The target was the AbiEi antitoxin C-terminal domain-containing protein from an unclassified Leucobacter.

Target sequence: MYPTPTFKTRKSVPPRIADWPIAQQYAERLRGTVVACGPGFRLASWPDVPATRITALSRWLISPRYIAVHMTAAWIWGACYQPGEPTVLTRGGRISSGRERSGATYRIGRIAESEIHTLAGFSVSTPLRTAYDLLRTQGRFDTRERAAVRLLAFGRLEELRARASRCSPSEGKLIRTRLEALYGAARPLP

Starting binder: MSKLLKFIKWFLRSFKFSLRMIKERSEESGSDSEEAKDALEDILEEFKESYEKYKKSGYSEKFLEQ

Predicted starting complex, target first:
Amino acid sequence: MYPTPTFKTRKSVPPRIADWPIAQQYAERLRGTVVACGPGFRLASWPDVPATRITALSRWLISPRYIAVHMTAAWIWGACYQPGEPTVLTRGGRISSGRERSGATYRIGRIAESEIHTLAGFSVSTPLRTAYDLLRTQGRFDTRERAAVRLLAFGRLEELRARASRCSPSEGKLIRTRLEALYGAARPLP
Amino acid sequence: MSKLLKFIKWFLRSFKFSLRMIKERSEESGSDSEEAKDALEDILEEFKESYEKYKKSGYSEKFLEQ
Repeated sequence: MYPTPTFKTRKSVPPRIADWPIAQQYAERLRGTVVACGPGFRLASWPDVPATRITALSRWLISPRYIAVHMTAAWIWGACYQPGEPTVLTRGGRISSGRERSGATYRIGRIAESEIHTLAGFSVSTPLRTAYDLLRTQGRFDTRERAAVRLLAFGRLEELRARASRCSPSEGKLIRTRLEALYGAARPLP
Repeated sequence: MSKLLKFIKWFLRSFKFSLRMIKERSEESGSDSEEAKDALEDILEEFKESYEKYKKSGYSEKFLEQ
């Protein structure tokens, strides 16, 4: 007669282990049904895919304004083996203080809607934007970052070069140096 | 299970999605085999460096819990 009510949500999104009672989390970790997933946790039976990875960060991605970026995004996309502490971007507004911020870095900055991807109700920078962010970030650019950029931008070098050409002037030298180290000099246009 | 095999399984699982994307993009565009070699070389170097850290941890299970 009537369709059966759907009182179980379809499992289109991974469960948020961080929302469980603490004792249950520890019990299931001891049983092996909950396992580590970057700085968070996942069900062992759930596939280790981008949607699962970003859901493991739910305690830090508490607002729709928060976007996983940099090496955190690289890890979500499977471009590195571990993310370290999460890096979270917001385009504005207040950044939470206190416990929610513990164990993560929060930054304010600009990112276009076309550079944000939604996974399981959370936001992450696209693979191309993530590669661009790694090229322009001050600090180390060793084996881990090199591998991440190569994976994130695989088969998309011209798109990466186009995105990089729109960098701020202060970022240009670093980006060019890293692109040349990875891919050589750009071909001249006719 | 040997320490090495356990690490290999853990490490490769971490890259599973990106490696699948590489395969798909290669099939769609006939991508440059040199680009794939360069990516593989950088991944292999990362593997070597991280395995050394795993050994220095005393083959700690905590190392593999990330």

All structures and binding outcomes here are computer predictions, not measurements.

The first variant made three swaps in the binder: F to Q at position 15, F to I at 17 and E to A at 65. In the first helix, F15 had rested against target A79, C80, Y81 and L151, and F17 against target P50 and W77, while E65 only grazed the target. Put simply, the swaps were predicted to make the binder stick far less tightly. No reliable pose emerged, and the starting binder remained the working design. Losing two aromatic contacts at once may have been too much, though no single swap could be blamed.

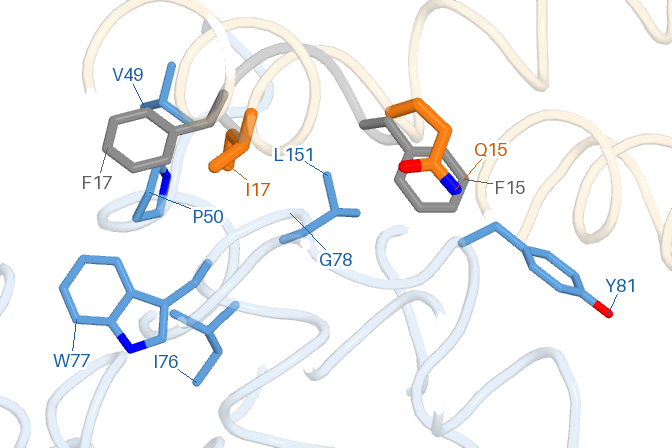
Binder swaps F to Q at 15 and F to I at 17, overlaid on the earlier pose near target P50, W77, Y81 and L151, with old side chains gray, new ones orange and target residues blue. In every panel, a dashed line is a polar contact in that particular model; the text follows the consensus of the predictions, so the two can differ.

Next came F to W at position 17, R to M at 25 and E to Q at 46. F17 had touched target P50 and W77, and E46 target Y81. R25 had lain against target F154 and R156 and hydrogen-bonded to the F154 backbone. Predicted binding deteriorated sharply relative to the working design. With no dependable pose, the cause stayed open: tryptophan may have crowded its site, and methionine could not make arginine's hydrogen bond.

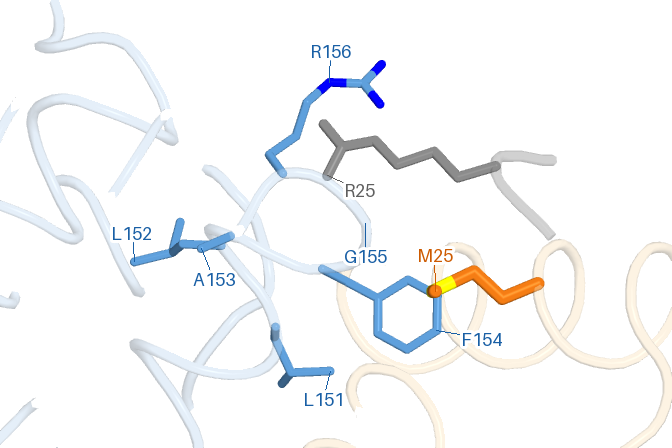
R to M at binder position 25, overlaid on the earlier pose near target F154 and R156.

Another variant paired R to M at position 25 with E to D at 35. Like R25, E35 in the second helix had touched target F154 and bonded to the nearby backbone, in its case at G155. This variant was a much weaker predicted binder, again without a trustworthy pose. Suspicion fell on the recurring loss of R25, although the shorter aspartate might also have missed its backbone partner.

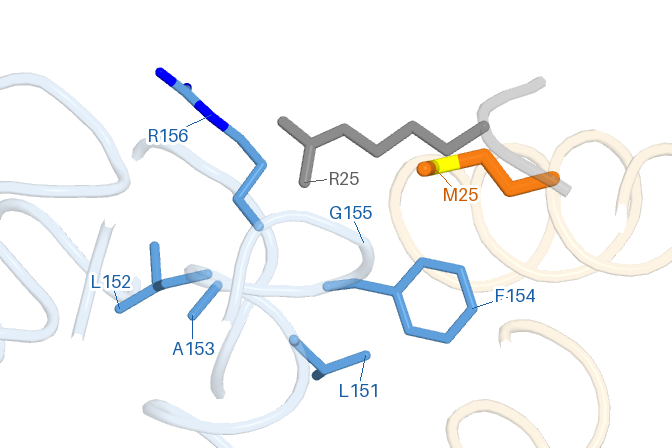
R to M at binder position 25, near target F154, G155 and R156.

F to V at position 15 came with I to M at 22. F15 had covered target A79 through Y81 and L151, and I22 had touched target L151 and F154. The pair left the binder sticking about as tightly as before in the model, and was not kept. V15 only brushed Y81, M22 held F154 alone, and binder D38 lost contact with target R150. The thinner contacts did not explain the outcome, but the large ring at 15 seemed dispensable.

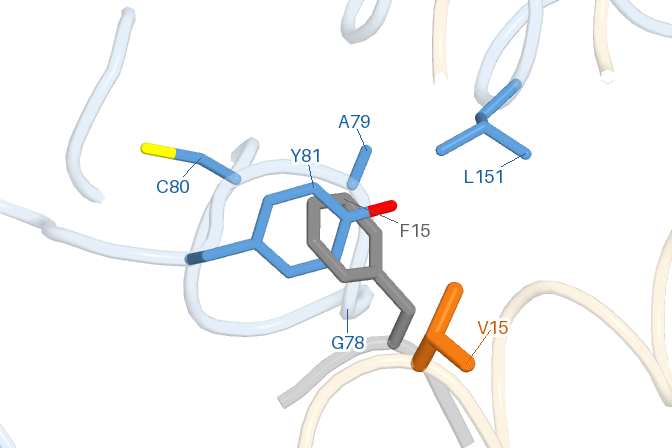
F to V at binder position 15, near target A79, C80, Y81 and L151.

D to L at position 38 replaced a second-helix residue that had leaned on target R150 without forming a salt bridge. Computed binding improved, and this became the working design. L38 touched the same arginine. Leucine probably suited the hydrocarbon stem of R150 better than an unpaired carboxylate, and it also favors helices.

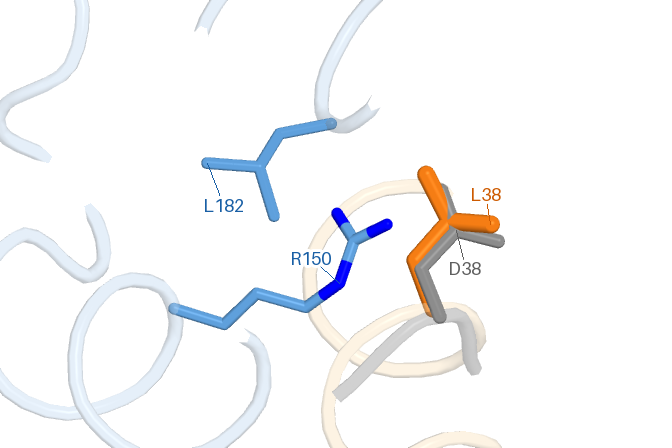
D to L at binder position 38, near target R150 and L182.

D to Y at position 32 changed a loop residue with no lasting target contact. The variant was a stronger predicted binder and was carried forward. Y32 settled against target F154 and G155. The added aromatic surface apparently outweighed the loss of contacts from binder S14 to target R53 and binder F17 to target W77.

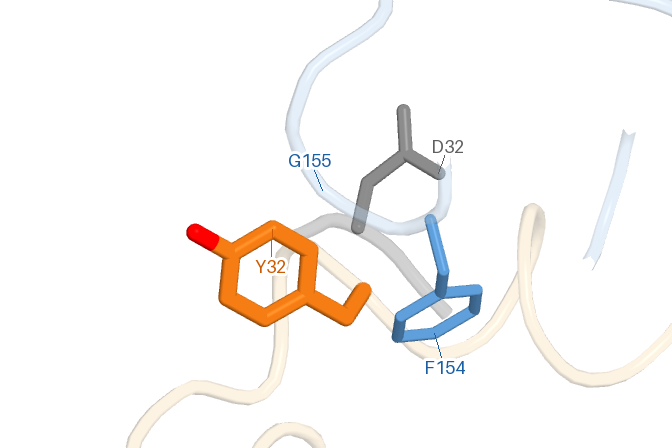
D to Y at binder position 32, near target F154 and G155.

A to M at position 36 was combined with E to N at 49. A36 had touched target F154, and E49 had hydrogen-bonded to target T143. Together they made the binder stick more tightly in the model, and both entered the working design. Each kept its partner, and the contacts with target R53 and W77 returned, while binder F11 left target Y81. Methionine may have covered F154 more fully, but the credit could not be divided.

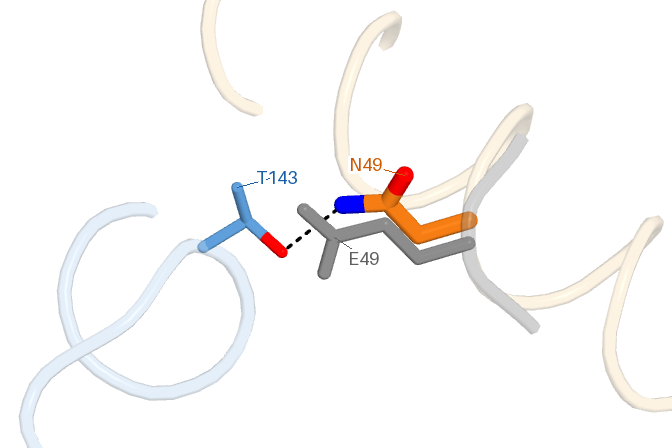
E to N at binder position 49, near target T143.

S to K at position 14 altered a residue that had touched target Y81 and made a backbone hydrogen bond with target R53. Predicted binding was essentially unchanged, so the working design stood. K14 kept both contacts and added a salt bridge to target D48. That gain was perhaps offset by the nearby positive charge of R53, and by binder E46 and N49 losing contacts with target Y81, R144 and T143.

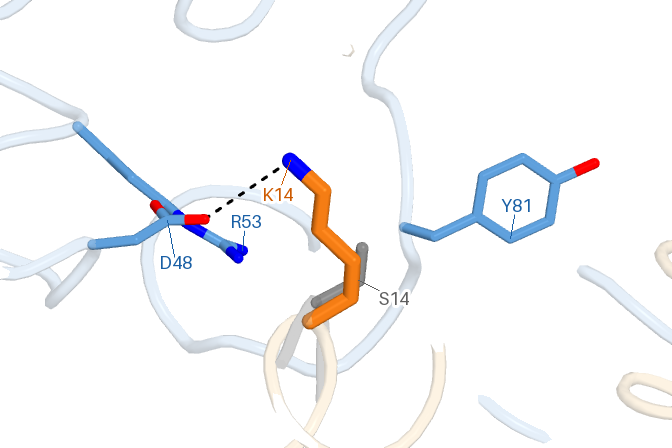
S to K at binder position 14, near target D48, R53 and Y81.

S to K at position 14 returned alongside E to R at 24 and E to K at 34. S14 had met target R53 and Y81, while neither glutamate had a persistent partner. This variant was a stronger predicted binder, and all three swaps were kept. K14 again bridged to target D48, K34 lay against target L189 and P190, and R24 made no stable contact. Since K14 alone had been neutral, the gain probably needed one or both of the others, through the new packing or less negative charge on the binder.

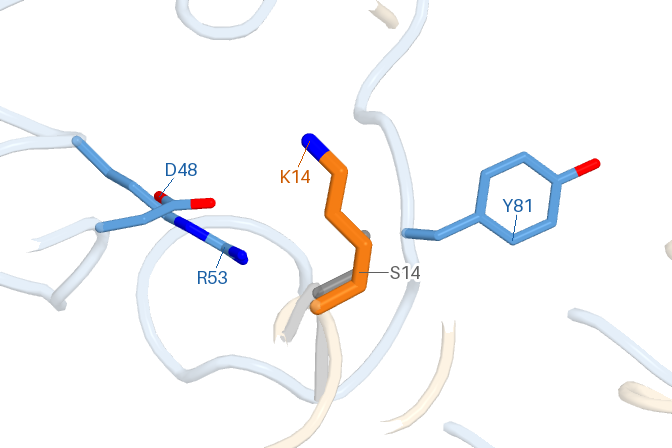
S to K at binder position 14, with target D48, R53 and Y81.

D to H at position 42 replaced a second-helix residue that had touched target A147 and formed salt bridges with target R146 and R150. Put simply, the swap was expected to make the binder stick far less tightly, and it was dropped. H42 still touched all three and hydrogen-bonded to R150, but both salt bridges were gone. The arginine pair evidently needed a negative charge, not merely a polar neighbor.

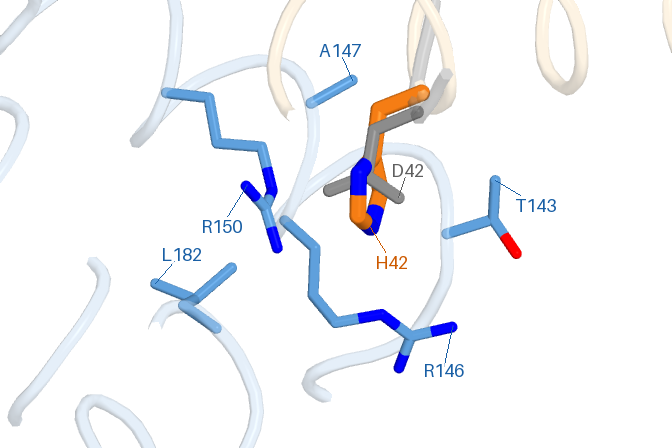
D to H at binder position 42, near target R146, A147 and R150.

F to H at position 17 changed the ring lying on target P50 and W77. Computed binding held about level, and the working design kept F17. Histidine reached both partners, suggesting that a smaller, more polar flat ring could serve here.

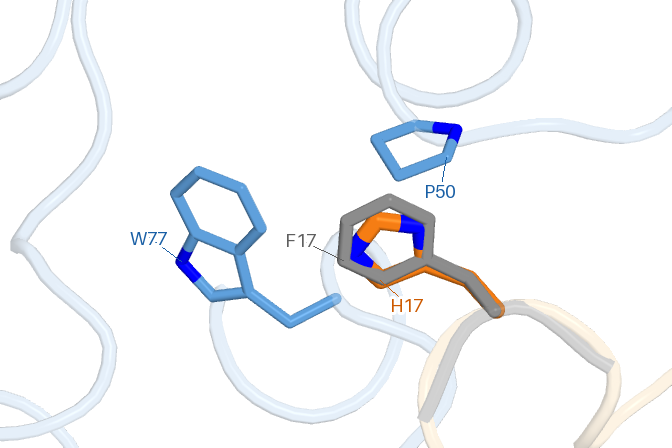
F to H at binder position 17, near target P50 and W77.

F to H at position 15 changed the ring on target A79, C80, Y81 and L151. The variant was little different from the working design in predicted binding and was set aside. H15 kept all but L151, while binder L38 and A39 slipped off target R150. As with valine, the position appeared forgiving.

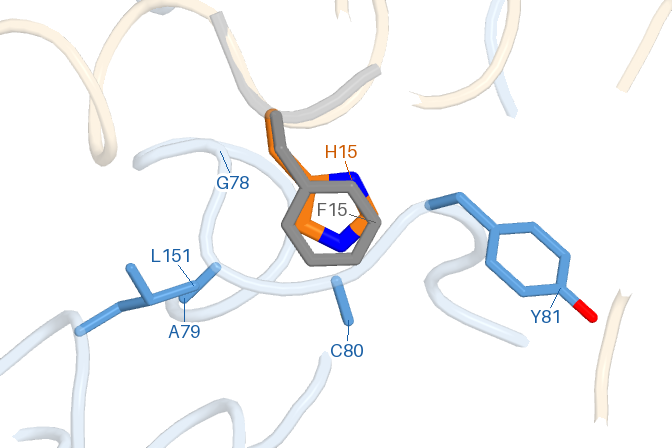
F to H at binder position 15, near target A79, C80, Y81 and L151.

L to F at position 19, S to A at 26 and I to M at 43 came together. L19 had grazed target L151, I43 had rested on it, and S26 had touched target F154. The binder was predicted to stick much as before, and none was adopted. F19 and M43 lay on L151, A26 stayed on F154, and binder S18 gained hydrogen bonds to the backbone of target W77 and A79. These nonpolar replacements seemed to fit without adding much.

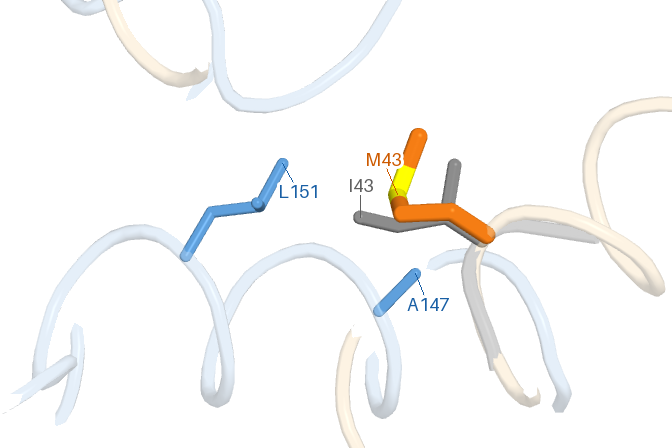
I to M at binder position 43, near target A147 and L151.

A to I at position 39 accompanied D to L at 42. A39 had sat against target R150, and D42 had paired with target R146 and R150. Modelled binding deteriorated severely, and no credible pose remained. Losing the aspartate's charge was the likely cause, as with histidine, though the bulkier isoleucine may have contributed.

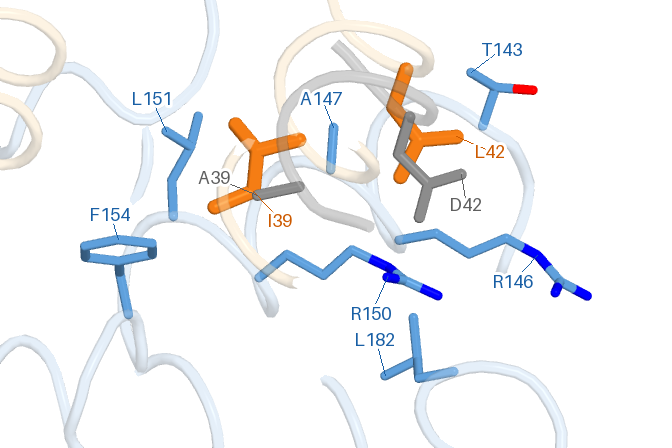
A to I at binder position 39 and D to L at 42, near target R146, R150 and L151.

L to Q at position 38 was joined by I to W at 43 and S to M at 50. The old residues had touched target R150, L151 and Y81, respectively. The variant was a far weaker predicted binder and was discarded. Each replacement kept its partner, so the contacts explained little, although binder S18 stopped resting on target G78 and binder E35 left target L189. A polar residue at 38 or crowding by the larger side chains could have been responsible.

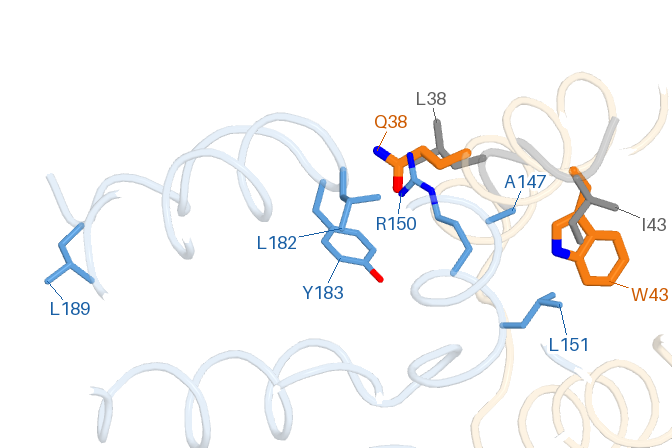
L to Q at binder position 38 and I to W at 43, near target A147, R150 and L151.

The best design overall carried K14, R24, Y32, K34, M36, L38 and N49. It had a confidently modelled interface and was predicted to bind far better than the starting binder.

Final binder: MSKLLKFIKWFLRKFKFSLRMIKRRSEESGSYSKEMKLALEDILEEFKNSYEKYKKSGYSEKFLEQ

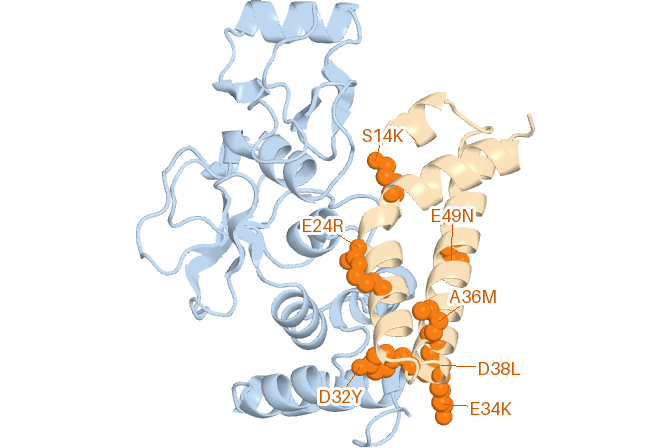
The final complex, with the target pale blue, the binder pale orange and the side chains that differ from the start as orange spheres.

The predictions favored a binder that answered target R146 and R150 with aspartate at position 42, with leucine at 38 along R150. They favored covering target F154 with tyrosine at 32, in a cluster that included I22, M36 and the backbone-bonding R25 and E35. Lysines at 14 and 34 reached target D48 and the L189 end of the chain, but helped only as a group with R24. Position 17 accepted either phenylalanine or histidine against target P50 and W77, position 15 tolerated smaller residues beside target Y81, and isoleucine or methionine at 43 suited target L151.

The clearest thing to avoid was neutralizing position 42. Replacing R25, putting isoleucine or tryptophan at 17, and placing tryptophan at 43 also looked risky, though each was seen only in combination with other swaps.